# Mutating a minibinder against a BolA family regulator

The target was a BolA family transcriptional regulator from Candidatus Paracaedibacteraceae.

Target sequence, possibly one domain of the protein: MGKIKDIIIEKLQTHLHPTLLKVQDDSSKHAGHADAGEETHFRIIIQSSALHGLSRVAAHQRIYQILDDELKTTVHALAIQIRSSQ

Starting minibinder: MIKIKEFKDKNGNNAYHIEGKKGELIAMQKSEKKYRLMLIPNEDEEIDVDKEDLDEEVYKILKKYLSEGGDMPLIFPVKSKSDVIKIIKLLQ

Predicted starting complex, target first:
Amino acid sequence: MGKIKDIIIEKLQTHLHPTLLKVQDDSSKHAGHADAGEETHFRIIIQSSALHGLSRVAAHQRIYQILDDELKTTVHALAIQIRSSQ
Amino acid sequence: MIKIKEFKDKNGNNAYHIEGKKGELIAMQKSEKKYRLMLIPNEDEEIDVDKEDLDEEVYKILKKYLSEGGDMPLIFPVKSKSDVIKIIKLLQ
């Protein structure tokens, strides 16, 4: 099961066209759930020229806005690293 | 020094932008007992999560991502204004 992970990847690719995108479902490490179907914690590493002109806050707010539906419903916690080019 | 600026998010919720020595925080109040926080640590600054007595769920998230992963920015929920205030104090 990786439906939420796939949605996150698709949305970030569509809106930000990243040159680097890694999305990891981190749920089993944090929740200790026996139910592997829950996708509640994610770790993202992203590099995109669409983010380079933004302040740190604005860049993270853009990602928050892109993923708002997932954060309202399934995604409980999200760790984000924005990589600069180079 | 802590600087706090109020604004409305795109859904009309009360929101706060907090700037501290150790990082920045955006706190969005979704309801009376529901906040969504965006914590953006400054590079080269270490946030000591143990300096405040946080709710256990919040503590575990912050401990994992700030102590083990360094200064990784986080988006996470908080259920009380008291914990929001405590997180603001951690940024001093």
């Amino acid at each position: 099961m990786g439906k939420i992970k796939d949605i996150i990847i698709e949305k970030l690719q569509t809106h930000l066209h990243p040159t680097l995108l890694k999305v990891q479902d981190d749920s089993s490490k944090h929740a200790g759930h026996a139910d592997a179907g829950e996708e509640t914690h994610f770790r993202i590493i992203i590099q995109s020229s669409a983010l380079h002109g933004l302040s740190r806050v604005a860049a993270h707010q853009r990602i928050y806005q892109i993923l708002d539906d997932e954060l309202k419903t399934t995604v409980h916690a999200l760790a984000i690293q924005i990589r600069s080019s180079q | 020094m802590i600087k706090i600026k109020e604004f409305k998010d795109k859904n009309g919720n009360n929101a706060y932008h907090i700037e501290g020595k150790k990082g920045e925080l955006i706190a969005m109040q979704k309801s009376e007992k529901k906040y969504r926080l965006m914590l953006i640590p400054n590079e080269d600054e270490e946030i000591d999560v143990d300096k405040e007595d946080l709710d256990e769920e919040v503590y575990k998230i912050l401990k994992k991502y700030l102590s083990e992963g360094g200064d990784m920015p986080l988006i996470f929920p908080v259920k009380s204004k008291s914990d929001v205030i405590k997180i603001i104090k951690l940024l001093q």

Every structure and binding outcome described here was predicted by computation rather than measured.

## Lys10Met and Asn42Arg

The first variant combined Lys10Met and Asn42Arg, and its predicted affinity was far lower than that of the starting design. Both positions lay in binder loops, where Lys10 had only grazed the target's Gln65 and Asn42 its Arg56. The variant could not be placed reliably on the target, and such faint original contacts did not explain so large a loss. A new arginine might have repelled Arg56, but neither mutation was tested alone. Both were dropped.

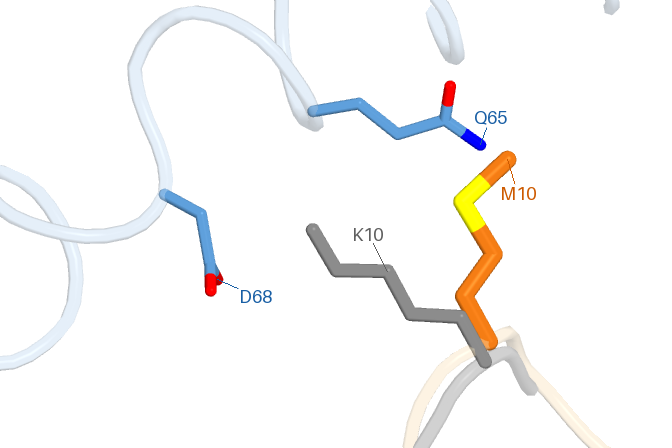
Lys10Met near target Gln65 and Asp68, with the variant laid onto the earlier design's pose, the old side chain in gray, the new one in orange and target residues in blue. Only one of the repeated predictions is pictured each time, with dashes for its possible hydrogen bonds; the text goes by what most predictions agree on, which may be fewer bonds.

## Ile75Glu

Ile75Glu, in the binder's fifth strand, was predicted to impair binding severely. Ile75 had paired its backbone with the target's Leu78 while its side chain nestled among target Tyr64, Leu71, Leu78 and Ile80. With glutamate there, no dependable complex emerged. The likely reason was the cost of stripping water from a charged group and burying it in a hydrophobic patch. The starting design remained the best design so far.

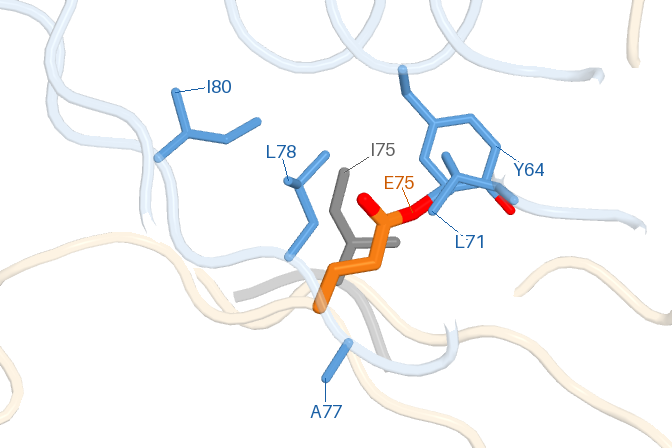
Ile75Glu among target Tyr64, Leu71, Leu78 and Ile80.

## Arg36His and Ile75Val

With Arg36His and Ile75Val, the binder was predicted to bind more weakly. Arg36, in the fourth strand, had reached the backbone of target Leu71 and His76 with hydrogen bonds. The shorter histidine gave these up, bonding to target Tyr64 and resting against it and Leu71.

Valine kept the backbone pairing with target Leu78 but lost side-chain contact with Leu78 and Ile80. Reduced reach at either position may have outweighed the contacts gained elsewhere, and neither mutation was kept.

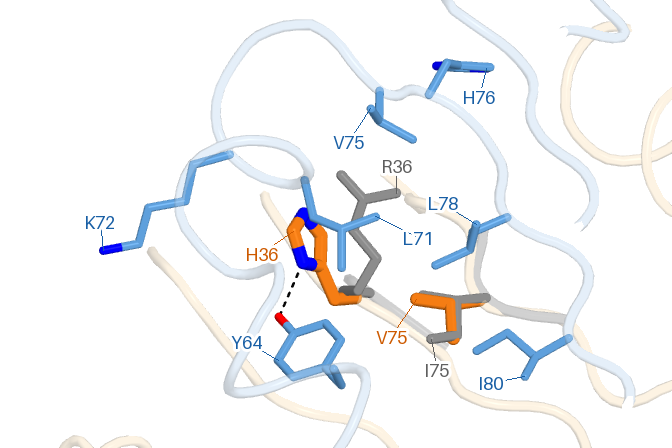
Arg36His and Ile75Val with target Tyr64, Leu71, His76, Leu78 and Ile80.

## Met72Pro and Pro77Phe

A large predicted loss followed Met72Pro and Pro77Phe. Met72, in the loop leading into the binder's fifth strand, had lain across target Arg43, Ala79, Ile80 and Gln81, while the binder's Pro77 had leaned on target His76. The variant had no trustworthy bound arrangement. Proline may have removed methionine's reach and constrained the loop, or phenylalanine may have been too bulky at the strand's other end. The pair was discarded.

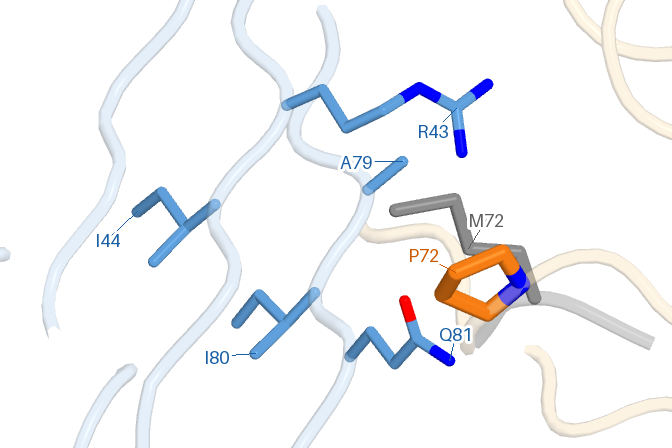
Met72Pro facing target Arg43, Ala79, Ile80 and Gln81.

## His17Phe and Met72Gly

The variant carrying His17Phe and Met72Gly was far inferior by the score and was set aside. His17, in the binder's second strand, had hardly reached target Val57, and the variant's position on the target was too uncertain to read new contacts. Glycine removed the whole side chain at position 72. Two losses involving Met72 suggested that its broad hydrophobic contact mattered, although a second mutation clouded each case.

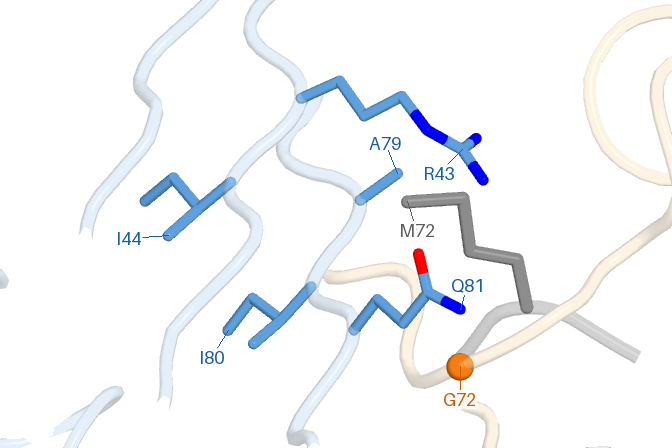
Met72Gly beside target Arg43, Ala79, Ile80 and Gln81.

## Gly69Asp

Gly69Asp, in the binder's first helix, was predicted to improve binding. Glycine had made no lasting contact with the target, whereas aspartate settled against target Arg43 and formed a salt bridge with it. The binder's Lys64 also came close to the like-charged target Lys29. The gain probably came from giving Arg43 an oppositely charged partner at a position with no contact to sacrifice. This variant became the best design so far.

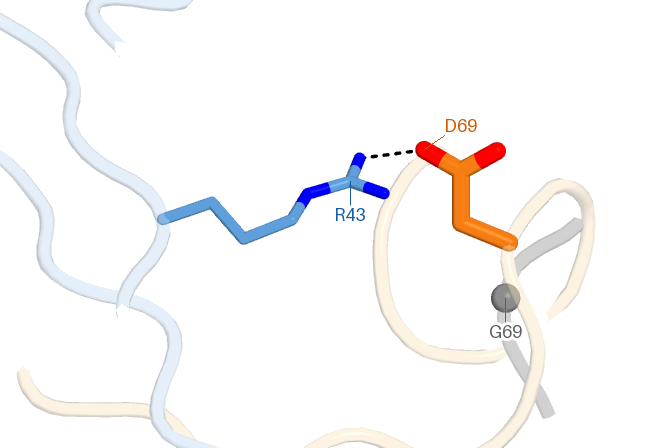
Gly69Asp next to target Arg43.

## Lys30Leu and Met38Val

Adding Lys30Leu and Met38Val to that design lowered predicted affinity. In the binder's third strand, Lys30 had hydrogen-bonded to target Tyr64, which a leucine side chain could not do. In the fourth, Met38 had spanned His60, Gln61 and Tyr64 along a target helix, while valine reached only Tyr64. The binder's Arg36 also lost its bond to the backbone of target Leu71. Either mutation could have loosened the hold on this helix, and both were left behind.

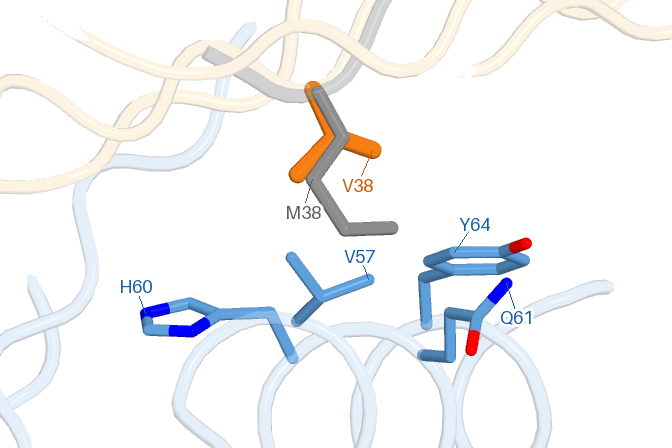
Met38Val against target Val57, His60, Gln61 and Tyr64.

## Ile61Glu

Ile61Glu brought a predicted loss. From the binder's first helix, isoleucine had covered target Ala77. Glutamate exchanged that contact for a hydrogen bond to target His41, and among several nearby shifts, the binder's Tyr65 lost its bond to target Asp26. The new bond apparently did not repay what was lost, as often happens when a polar group must compete with water. Ile61 stayed.

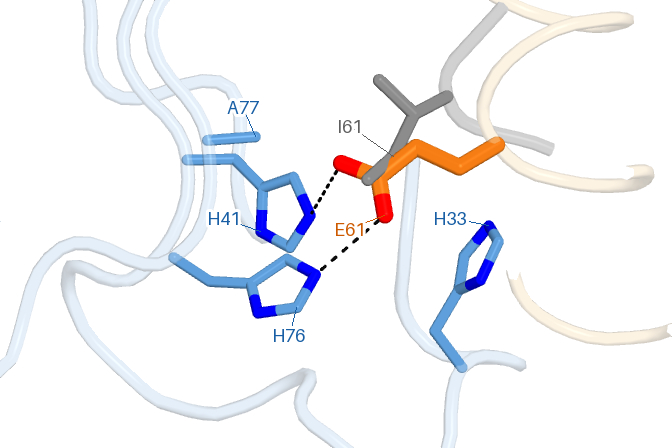
Ile61Glu with target His33, His41, His76 and Ala77.

## Glu57Asp and Ile61Val

Predicted affinity was about the same after Glu57Asp and Ile61Val, both in the binder's first helix. Aspartate, like glutamate before it, sat near the negative charge of target Asp35, and valine still touched target Ala77. Set beside Ile61Glu, this suggested that nonpolar character mattered more than exact size at position 61. The mutations were not carried forward.

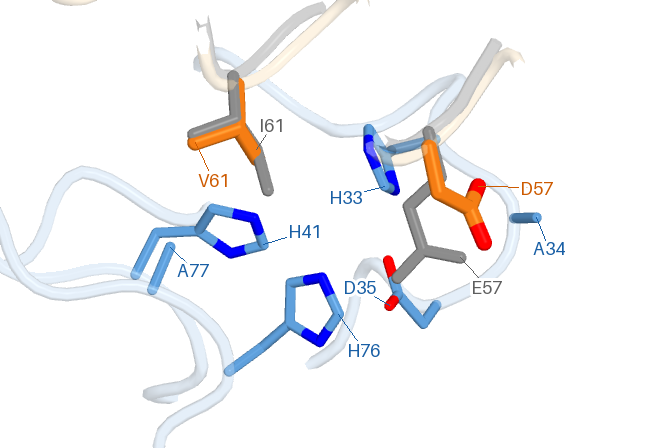
Glu57Asp and Ile61Val near target Asp35, His41, His76 and Ala77.

## Pro41Gly

The Pro41Gly variant was predicted to bind far more weakly. Pro41, at the end of the binder's fourth strand, had made a backbone hydrogen bond to target Arg56. Glycine could in principle have made the same bond, so that contact alone did not explain why no convincing complex formed. Proline's rigid ring may have held the backbone in a useful shape that flexible glycine could not maintain. Proline was retained.

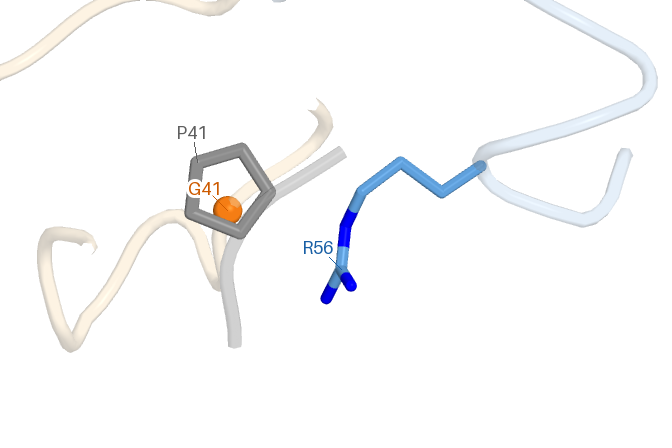
Pro41Gly beside target Arg56.

## Pro73Arg

Pro73Arg left predicted binding essentially unchanged. Pro73, in the binder's fifth strand, had rested on target His60 and paired its backbone with target Ile80. Arginine preserved both interactions, added contact with target Arg56 and Ile82, and hydrogen-bonded to the Arg56 backbone. However, it also brought positive charge close to Arg56, and the binder's Met72 lost touch with target Arg43. These effects may have cancelled, and the mutation was not adopted.

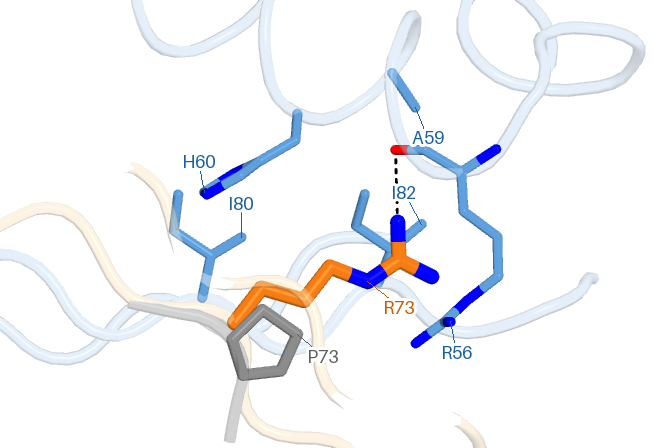
Pro73Arg among target Arg56, His60, Ile80 and Ile82.

## Ile75Leu and Phe76Gly

Together, Ile75Leu and Phe76Gly lowered predicted affinity sharply. In the binder's fifth strand, Ile75 had filled the hydrophobic patch around target Leu71 and Leu78, while Phe76 had only brushed target His76 and Ala77. The variant's binding mode was unresolved. Leucine's different branching may have fitted poorly, or replacing a large aromatic residue with glycine may have destabilized the strand. Neither mutation was kept.

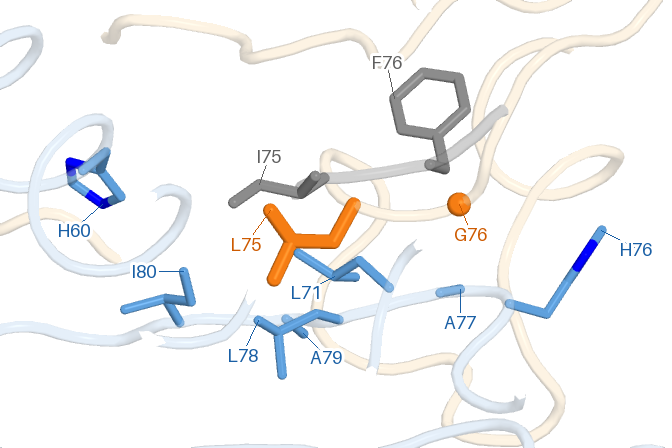
Ile75Leu and Phe76Gly, with the variant laid onto the earlier design's pose, near target Leu71, His76, Ala77, Leu78 and Ile80.

## Asp69Glu and Pro73Ser

With Asp69Glu and Pro73Ser, the binder was predicted to bind far more tightly. Glutamate maintained the salt bridge to target Arg43. Serine kept the backbone pairing with target Ile80 and the contact with target His60, and added a hydrogen bond to that histidine. Between the two mutations, the binder's Asp71 gained a backbone hydrogen bond to target Gln81, which Met72 now touched as well.

A small polar residue may have suited His60 without arginine's charge penalty, and the longer acid may have let the loop settle closer. Their contributions could not be separated. Both were carried forward in the new best design so far.

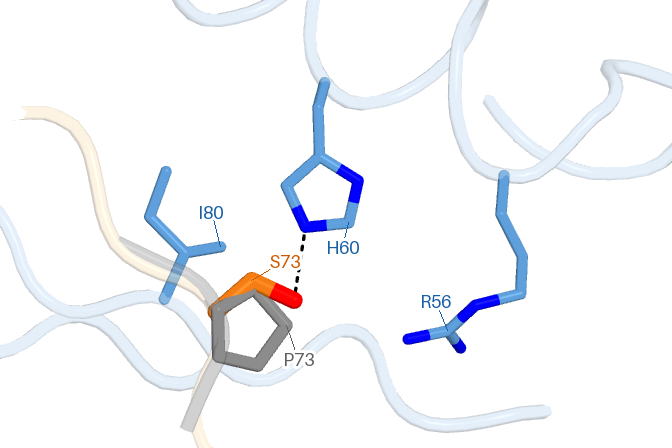
Pro73Ser with target Arg56, His60 and Ile80.

## Met38Gln and Ile40Ser

Met38Gln and Ile40Ser produced a large predicted loss. These fourth-strand binder residues had together covered target Arg56, Val57, His60, Gln61 and Tyr64. Glutamine hydrogen-bonded to Gln61 and the Val57 backbone but no longer lay against His60 or Tyr64, and serine scarcely reached the target. Farther away, the salt bridge from binder Glu69 to target Arg43 disappeared. This helix face seemed to need nonpolar cover more than extra hydrogen bonds, and the pair was rejected.

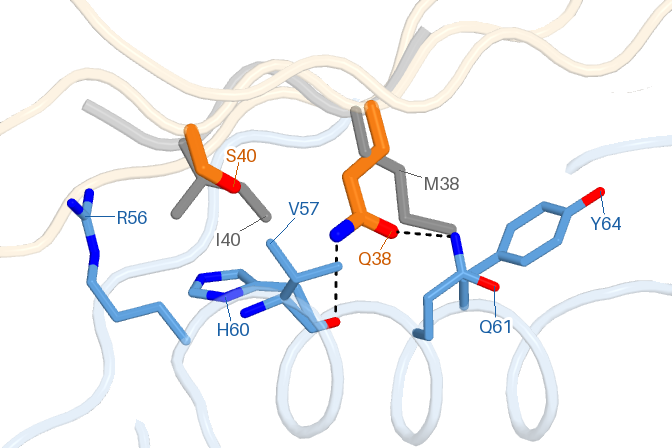
Met38Gln and Ile40Ser facing target Arg56, Val57, His60, Gln61 and Tyr64.

## Lys64Phe

By the score, Lys64Phe was level with the best design so far. Lys64, in the binder's first helix, had touched target Lys29 and sat near the positive charges of both that residue and target Arg43. Phenylalanine removed the like-charge pairing and lay against target Lys29 and His30. The repulsion may have been too well screened by water for its removal to matter. Lysine stayed.

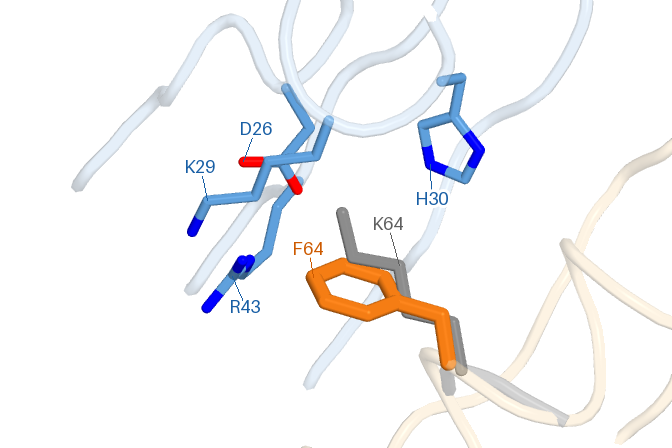
Lys64Phe near target Asp26, Lys29, His30 and Arg43.

## Lys10Phe

Lys10Phe made no clear difference to predicted affinity and was not kept. In the best design so far, this binder loop lysine hydrogen-bonded to target Gln65. Phenylalanine instead lay against target Tyr64, Gln65 and Asp68, while the binder's Asn11 gained a bond to Asp68, apparently an even trade. This tolerance hinted that Asn42Arg had driven the first variant's loss, although both the substitution and the surrounding design differed.

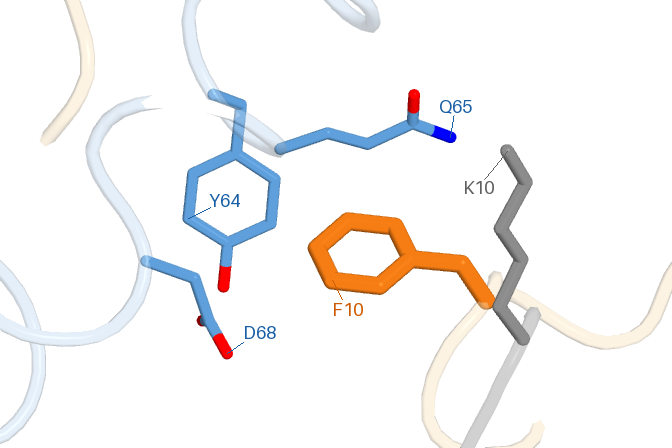
Lys10Phe beside target Tyr64, Gln65 and Asp68.

## The design with Gly69Glu and Pro73Ser

The best design overall differed from the start by Gly69Glu, reached by way of aspartate, and Pro73Ser. Its predicted affinity was far higher, and its interface was modelled with confidence.

Final sequence: MIKIKEFKDKNGNNAYHIEGKKGELIAMQKSEKKYRLMLIPNEDEEIDVDKEDLDEEVYKILKKYLSEEGDMSLIFPVKSKSDVIKIIKLLQ

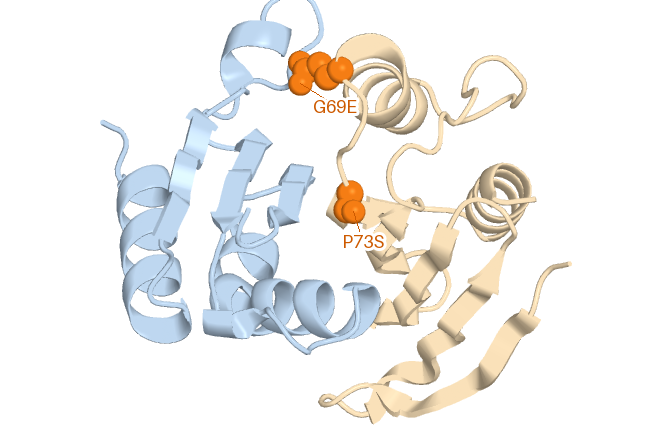
The whole final complex, with the target in pale blue, the binder in pale orange and the changed side chains, Glu69 and Ser73, as orange spheres.

## What this target wants from a binder

The predictions favored a binder strand paired with the target's own, through backbone bonds from positions 73 and 75 to target Ile80 and Leu78. Isoleucine at 75 suited the hydrophobic patch there, with a long nonpolar side chain at 72 alongside it. The target helix spanning Arg56 to Tyr64 was best served by the binder's hydrophobic Met38 and Ile40, flanked by Lys30, Arg36 and a rigid Pro41. Many of these preferences came from paired mutations and were therefore tentative.

The predicted gains came from an acidic residue at binder position 69, facing target Arg43, and then from glutamate there combined with serine at 73, facing target His60. Binder positions 10 and 64 accepted phenylalanine without benefit, and 57 and 61 tolerated shorter residues of similar chemistry.

The predictions argued against glutamate at the binder's nonpolar positions 61 and 75, smaller or polar residues at 38 and 40, and glycine at 41. Variants that removed Met72 or Phe76, or put arginine at 42, also fared poorly. Overall, the predictions favored adding polar partners while leaving the hydrophobic contacts and strand pairing intact.